Redesigning a minibinder against an OmpA domain protein

The target is an OmpA domain protein from Gammaproteobacteria.

Target sequence: MQNYTRYLCSLLLVLLLTACQSLPQGFSPQQVRVLQQEGFEPLGEDWVLNLSVLILFGFDEASLNQQSQQEVQRLGRTLLDIGIDKIRIEGHADTIGDPGYNLQLSQQRADAVGREIEAAGMQPSAIQAQGMGSAFPVASNDTLEGRAQNRRVTLIVTP

Starting binder sequence: MSDEEKVKRFKDRLLELYEKYAERGQTKVLNLILGDVNTILGGKEHYEEHLRKVKKSFEEYAESGKVDPDAEKEILEAFDEVLEELSQ

Here is the predicted structure of the unmutated complex.
């Protein structure tokens, strides 16, 4: 019926079958519900949340405004409360301006978000923060809106 | 005046327009432009080339009808002023 690993078919990729089957080490139904409520979306076995640089930093290069500090800390506490105790944080940029600066800036933004997750109580060793520069666009770099979408911090949780 | 200072004045002008047009729903487009301008300032090079790309992107955005005509005029005037200063 199933291979040696147990797979559960689900409509929503909560538990994987074929492309959507559940694995024994996947997130629990409770974890999935909270991740969905927080706006995470599945990507393979990972769950990802994209945070707008504008919302996080406003017009500052890499300093979170106070409201964003509070929201990231609340998110970090929520993750810990449901047993998610490790996270990857990727900073992403667009292609306007200098590529070397964009790489450095994306790292600084990832680090700033990582500090707020740490402040929420997650162990520093469980937080990986990395700048990706412009290597992974999610929208056109030729439009105002596309560049704004590419300027993001991506939170990634893995079972 | 250095090119960096010219672009910083342009940013300041955009922030003034942000406040002026906030009640007319124009904060989204100005946030988009300001995001690009911040990246350009931090990179410290090729200001004119980058700002011409941003202006072109804004003109295309404005074709959608999402920009208040008075705001569009003032934004374009600000672009034209800084681009003229950078070309000298």
């Amino acid at each position: 019926m199933q291979n040696y690993t147990r797979y559960l078919c689900s409509l929503l990729l909560v538990l994987l079958l074929t492309a959507c089957q559940s694995l024994p080490q996947g997130f629990s139904p409770q974890q999935v519900r909270v991740l969905q409520q927080e706006g995470f979306e599945p990507l393979g076995e990972d769950w990802v949340l994209n945070l707008s640089v504008l919302i996080l930093f406003g017009f500052d290069e890499a300093s979170l405004n106070q409201q964003s500090q509070q929201e990231v800390q609340r998110l970090g506490r929520t993750l810990l409360d449901i047993g998610i105790d490790k996270i990857r944080i990727e900073g992403h940029a667009d292609t306007i301006g200098d590529p070397g600066y964009n790489l450095q800036l994306s790292q600084q933004r990832a680090d700033a978000v990582g500090r707020e997750i740490e402040a929420a109580g997650m162990q520093p060793s469980a937080i990986q923060a990395q700048g990706m520069g412009s290597a992974f666009p999610v929208a056109s770099n030729d439009t105002l809106e596309g560049r704004a979408q590419n300027r993001r911090v991506t939170l990634i949780v893995t079972p | 005046m250095s090119d960096e200072e010219k672009v910083k004045r342009f940013k300041d002008r955009l922030l003034e327009l942000y406040e002026k047009y906030a009640e007319r729903g124009q904060t989204k487009v100005l946030n988009l432009i300001l995001g690009d301008v911040n990246t350009i300032l931090g990179g410290k090079e090729h200001y004119e080339e980058h700002l011409r790309k941003v202006k072109k992107s804004f003109e295309e955005y404005a074709e959608s009808g999402k920009v208040d005509p008075d705001a569009e005029k003032e934004i374009l005037e600000a672009f034209d002023e800084v681009l003229e200063e950078l070309s000298q």

All structures and effects on binding described here come from computer prediction, not laboratory measurement.

The first step makes the binder replacements Gly35Phe/Gly42Tyr/Glu49Ser/Lys66Glu, and the predicted effect is negative. The glycines, both in helix 2, only graze the target. Phe35 now reaches the target's Val53, Leu54, Phe59 and Arg151, while Tyr42 lies against its Glu61 and Tyr101 and hydrogen bonds to the Phe59 backbone. Ser49 and Glu66 make no lasting contact. The binder's Leu15, Asn31 and Phe58 all lose packing, so the new rings may come at the cost of the existing fit.

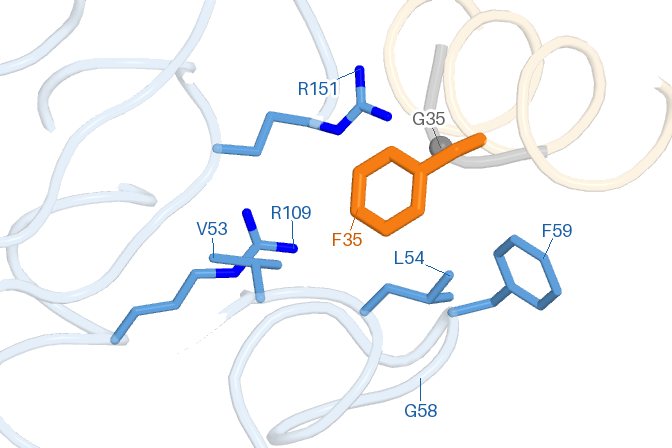
Gly35Phe near the target's Val53, Leu54, Phe59 and Arg151, with the old side chain in gray, the new one in orange and target residues in blue. Each close-up shows one of several predicted models, with close polar atoms joined by dashes; some don't hold up in repeat predictions, and the text doesn't count them.

Next comes Gly35Trp/Thr39Val, with an essentially neutral predicted effect. Trp35 spreads over the target's Val53, Leu54, Phe57, Gly58 and Phe59, and binder position 39 trades the target's Ile96 for Tyr101. Meanwhile the binder's Leu15 and Leu32 give up contacts. There is apparently room for a large ring at 35, but covering more surface brings no net gain here.

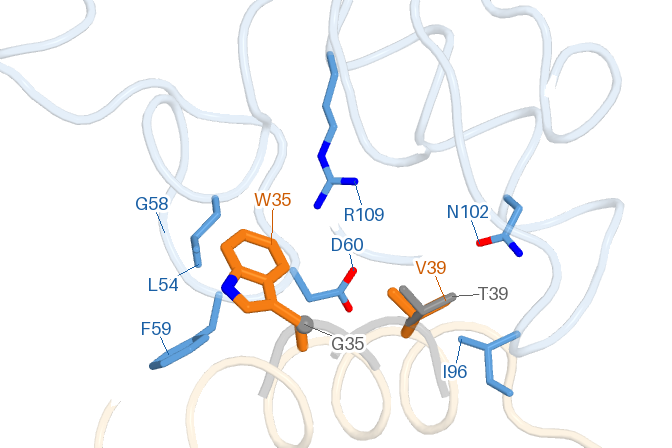
Gly35Trp/Thr39Val with the target's Leu54, Gly58, Phe59 and Ile96.

For Ile33Tyr/Gly35Asn/Gly42Phe/Phe58Val, the predicted effect is strongly negative compared with the starting design. No reliable bound arrangement emerges, so the new contacts cannot be read. The binder's Ile33 and Phe58 both rested on the target's Leu144. Enlarging one and shrinking the other could spoil that hydrophobic fit, though the replacements at 35 and 42 may also contribute.

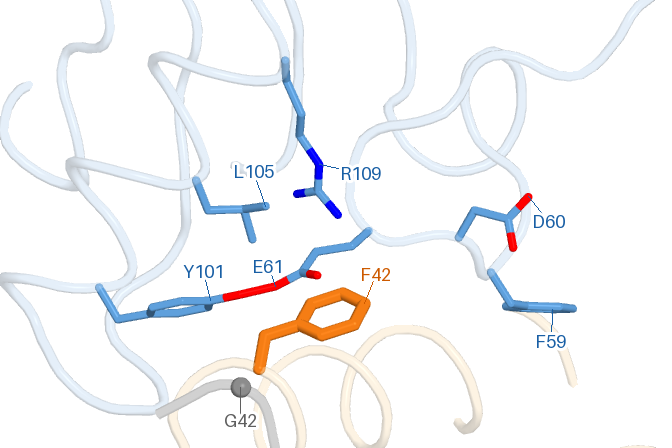
Gly42Phe near the target's Phe59, Glu61, Tyr101 and Leu105.

The predicted effect of Leu15Ile/Asn31Tyr/Phe58Trp/Tyr61Trp is strongly negative. Binder positions 15 and 31 still meet the target's Phe59, and Trp61 keeps the tyrosine's partners, Leu144 and Glu145. The visible loss is in helix 3, where Trp58 only brushes the target's Leu144 despite being larger than phenylalanine. Shape may matter more than size there, but this alone hardly explains so large a drop.

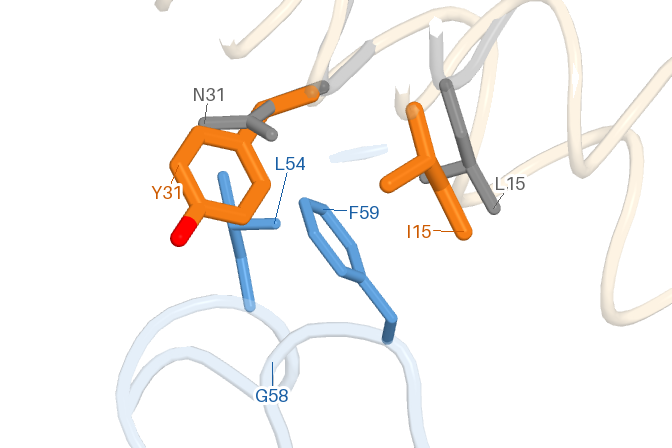
Asn31Tyr/Leu15Ile beside the target's Leu54, Gly58 and Phe59.

With Asp36Arg/Gly42Glu/Gly43Glu/His50Phe, the predicted effect is again strongly negative, and the binder finds no dependable placement. Its Asp36 formed salt bridges with the target's Arg147 and Arg151, so an arginine there would swap attraction for repulsion. The new glutamates replace glycines near the target's acidic Glu61 and Asp98, and Phe50 replaces a histidine lying on the target's Gly97. Mismatched charge is a plausible cause, although no single replacement can be blamed.

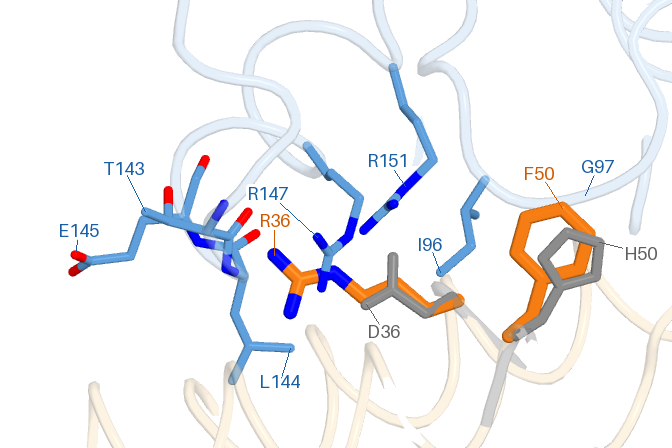
Asp36Arg/His50Phe, laid onto the earlier design's pose, with the target's Gly97, Arg147 and Arg151.

Thr39Ser/Val54Tyr has a negative predicted effect. Without threonine's methyl group, binder position 39 leaves the target's Ile96 and hydrogen bonds to Asp94 instead. Tyr54, in helix 3, presses on the target's Ile96 and Arg147, which valine only skimmed, while the binder's Ser57 loses its packing against Leu144. The new contacts seem not to repay the lost ones, and the starting design remains the running best.

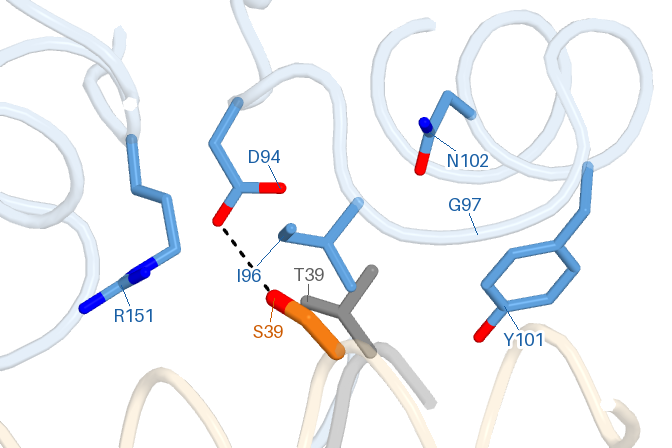
Thr39Ser among the target's Asp94, Ile96 and Tyr101.

The step Gly35Ala/His50Asn gives a positive predicted effect. In helix 3, His50 simply lay against the target's Gly97, whereas Asn50 donates a hydrogen bond to that residue's backbone. A short amide suits a loop whose backbone is exposed. Ala35 touches the target's Phe59 and Arg151 only lightly, but alanine generally steadies a helix better than glycine. Either could explain the gain, which comes even though the binder's Leu15 leaves Phe59. Both replacements are carried forward as the new running best.

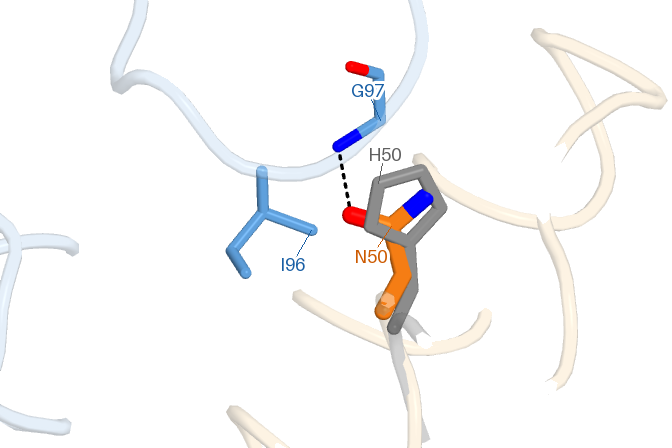
His50Asn next to the target's Ile96 and Gly97.

On that design, Glu45Gln/Ser57Ile has a strongly negative predicted effect, with no trustworthy complex. Neutralizing the binder's loop residue Glu45 ought to ease repulsion from the target's Asp98, so suspicion falls on position 57 in helix 3. The serine there hydrogen bonded to the target's Arg147 and the backbone of Asp142, while nestling against Thr143 and Leu144. Isoleucine has no polar group to offer, and its branch may crowd the site.

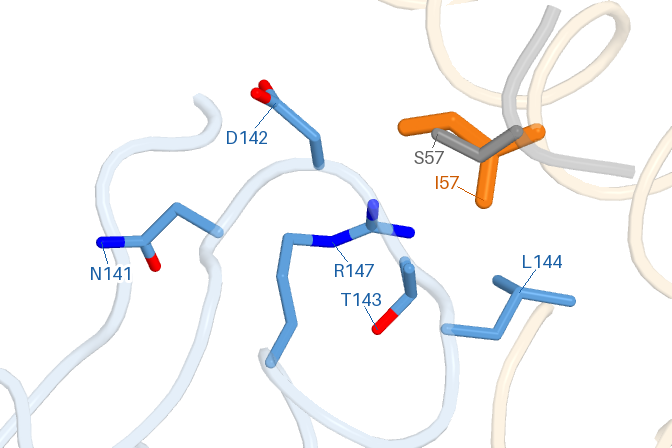
Ser57Ile by the target's Asp142, Thr143, Leu144 and Arg147.

Ala35Val/Val54Tyr follows, and its predicted effect is strongly negative. Val35 gains packing on the target's Leu54, Phe59 and Arg151, and Tyr54 again meets Ile96 and Arg147. However, the binder's Asp36 and Ile40 come off Ile96, and Asn50 loses its hydrogen bond to Gly97. Both steps containing Tyr54 have fared poorly, which suggests that the ring is too bulky for this spot. Valine's low helix propensity may add a cost at 35.

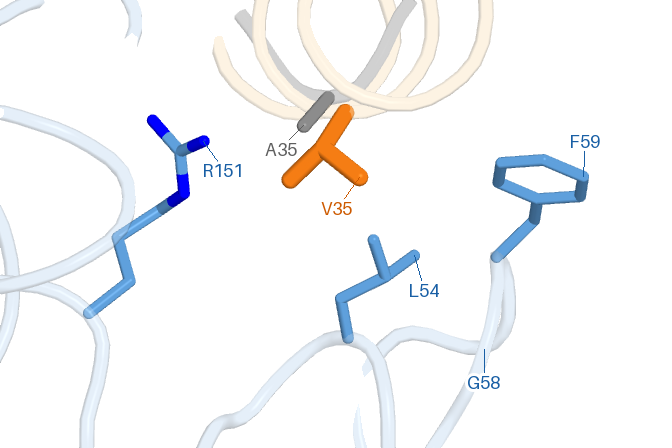
Ala35Val facing the target's Leu54, Phe59 and Arg151.

Ile33Thr/Gly42Ile, both in helix 2, produces a strongly negative predicted effect. The smaller, more polar Thr33 scarcely reaches the target's Leu144, while Ile42 gains the target's Glu61, Tyr101 and Leu105. Other contacts shift too: the binder's Asn38 engages Phe59 as Asn31 leaves it, and the bond from Asn50 to Gly97 disappears. A side chain at 42 may nudge the binder out of position, though Thr33 could share the responsibility.

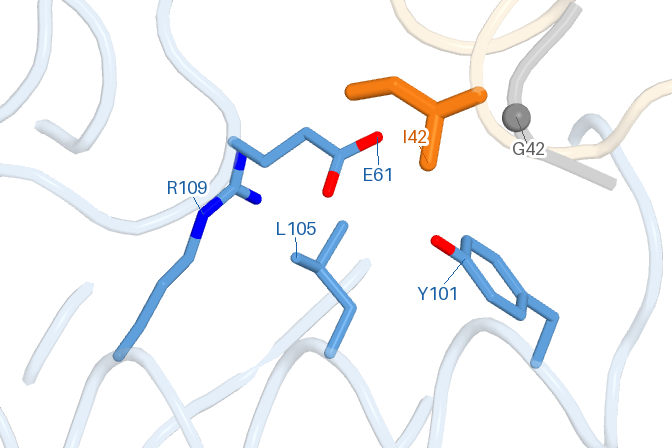
Gly42Ile against the target's Glu61, Tyr101 and Leu105.

When the replacements are Leu32Phe/Lys53Met, the predicted effect is negative. Phe32 extends from leucine's partner, the target's Leu144, to Glu145 and Ala148, and Met53 lies on Ile96 just as lysine did. The binder's Lys28, one helical turn from position 32, loses its salt bridge to Glu145. The added hydrophobic contact may be worth less than that charge pair.

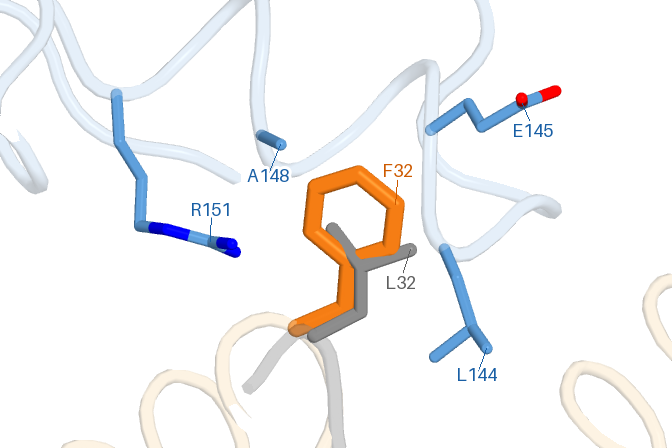
Leu32Phe with the target's Leu144, Glu145 and Ala148.

The predicted effect of Leu34Ile/Ala35Gln is about neutral. Ile34 keeps leucine's contact with the target's Phe59. Gln35 reaches the target's Leu54 and hydrogen bonds to Arg151, and the binder's Asn38 bonds to the Phe59 backbone. These additions bring no clear advantage, perhaps because exposed polar groups already bond well with water. The running best keeps Leu34 and Ala35.

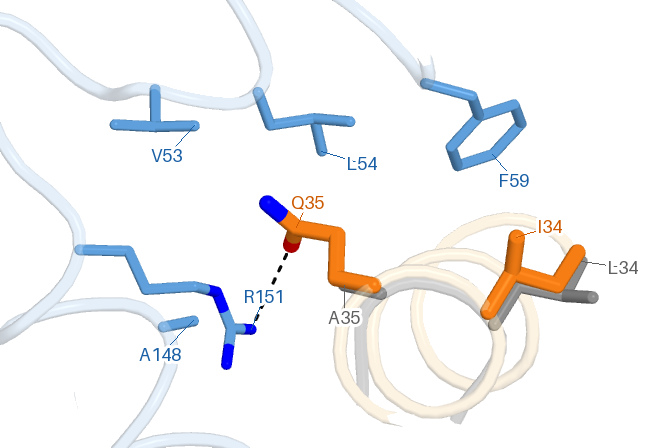
Ala35Gln/Leu34Ile near the target's Leu54, Phe59 and Arg151.

For Leu32Glu/Leu34Phe, the predicted effect is strongly negative. Phe34 still sits on the target's Phe59, and Glu32 touches Leu144 and Ala148. That puts a carboxylate on a hydrophobic patch close to the target's acidic Glu145, which is probably costly. As with phenylalanine at 32, the salt bridge from the binder's Lys28 to Glu145 is lost, hinting that leucine helps keep that pair aligned.

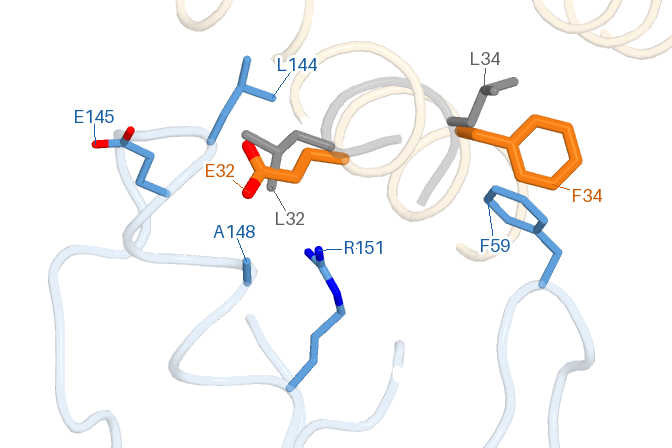
Leu32Glu/Leu34Phe with the target's Phe59, Leu144, Glu145 and Ala148.

Leu34His/Asn38Glu/Val54Ala/Phe58Trp brings a strongly negative predicted effect. His34 stays on the target's Phe59 but is more polar than leucine, and Glu38 places a negative charge near the target's Glu61. Ala54 loses even valine's faint contact with Leu144, and Trp58 once more sits poorly on that target residue. The binder's Lys53 also leaves Ile96 and approaches the like-charged Arg147. Several small mismatches probably add up.

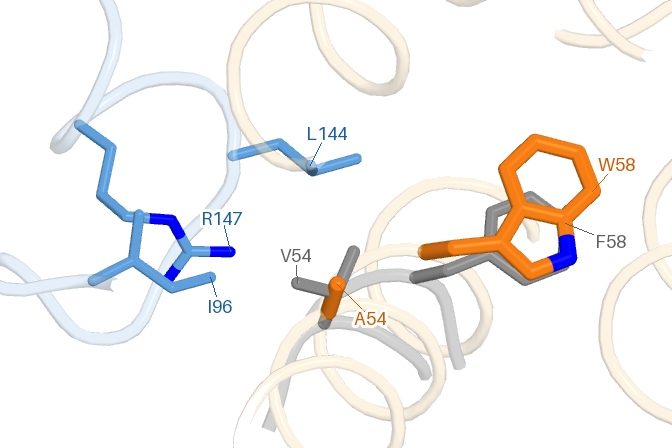
Val54Ala/Phe58Trp by the target's Ile96, Leu144 and Arg147.

A strongly negative predicted effect accompanies Asn31Gln/Gly42Ser/Ser57Thr/Tyr61Met, which yields no credible bound structure. The step lengthens a binder side chain on the target's Phe59, fills position 42 and removes the ring covering the target's Leu144 and Glu145. Thr57 retains a hydroxyl but, like isoleucine, branches close to the backbone. That shape may fit badly against the target's loop at Asp142, although the cause cannot be isolated.

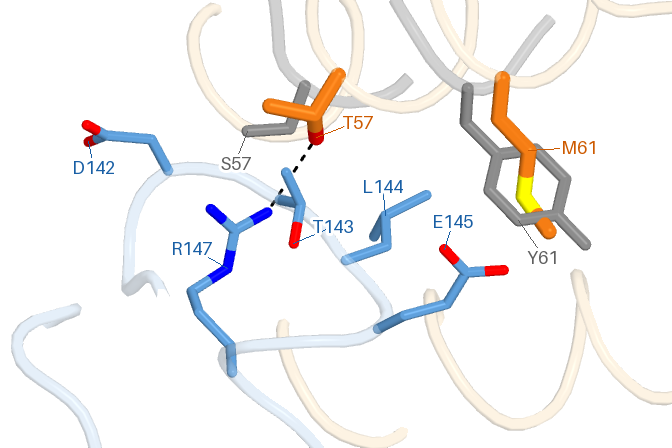
Ser57Thr/Tyr61Met alongside the target's Asp142, Leu144, Glu145 and Arg147.

With Tyr18Arg/Asn31Asp/Asn38Ser/Ser57Asp, the predicted effect is positive. Asp57 exchanges serine's hydrogen bonds for a salt bridge with the target's Arg147 and stays against Leu144. The binder's Lys53 pairs with the target's Asp142, though it also sits near Arg147, and Ile33 slips off Leu144. Asp31 adds the target's Leu54 to its contact with Phe59, Ser38 only skims Phe59, and position 18 makes no lasting contact before or after. The new charge pairs are the likeliest explanation, but the replacements are not tested separately. All of them are carried forward.

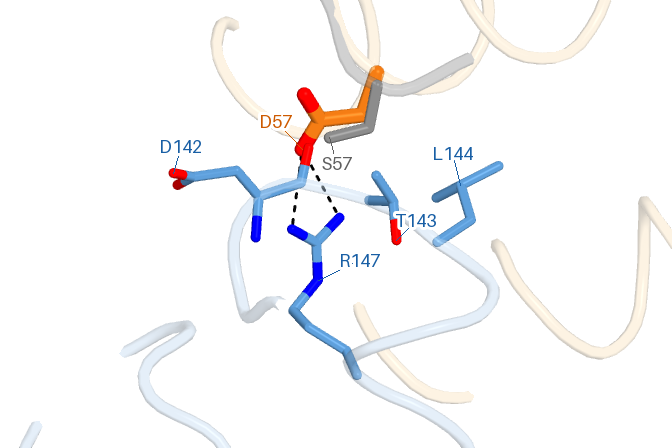
Ser57Asp with the target's Asp142, Thr143, Leu144 and Arg147.

That design is the best overall. It differs from the start by Tyr18Arg/Asn31Asp/Gly35Ala/Asn38Ser/His50Asn/Ser57Asp, is predicted to bind far better, and has a confidently modelled interface.

Final binder sequence: MSDEEKVKRFKDRLLELREKYAERGQTKVLDLILADVSTILGGKEHYEENLRKVKKDFEEYAESGKVDPDAEKEILEAFDEVLEELSQ

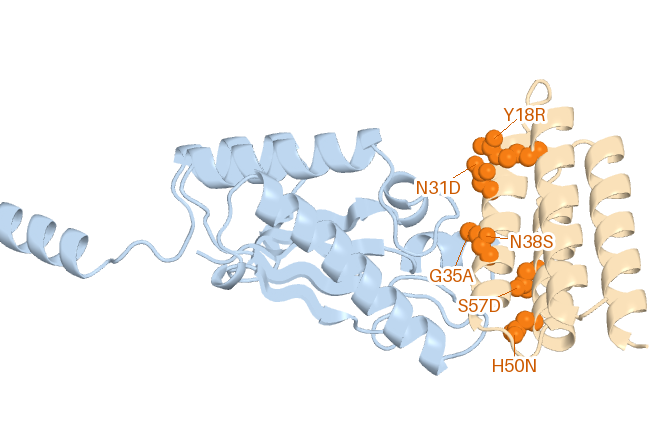
The whole final complex, with the target in pale blue, the binder in pale orange and the side chains that differ from the start as orange spheres.

The predictions favor a binder that answers this target's charges. That means aspartate at binder position 36 for the target's Arg147 and Arg151, another at 57 for Arg147, and lysines at 28 and 53 for the target's Glu145 and Asp142. Asparagine at binder position 50 suits the backbone of the target's Gly97.

They also favor closely fitted cover for the target's hydrophobic residues. Its Leu144 takes the binder's Leu32, Phe58 and Tyr61, and its Ile96 takes Thr39, Ile40 and Val54. Its Phe59 takes a leucine or isoleucine at binder position 34, with Asp31 alongside. Alanine is enough at 35, where tryptophan and glutamine appear tolerated without clear benefit.

Since every step combines replacements, the cautions are inferences. The predictions argue against replacing the binder's Gly42, and against tyrosine at 54, tryptophan at 58, isoleucine or threonine at 57, a positive charge at 36, and new acids beside the target's Glu61 or Glu145. Extra bulk often adds contacts here while displacing others, so the favored designs keep the existing packing and add well-placed polar partners.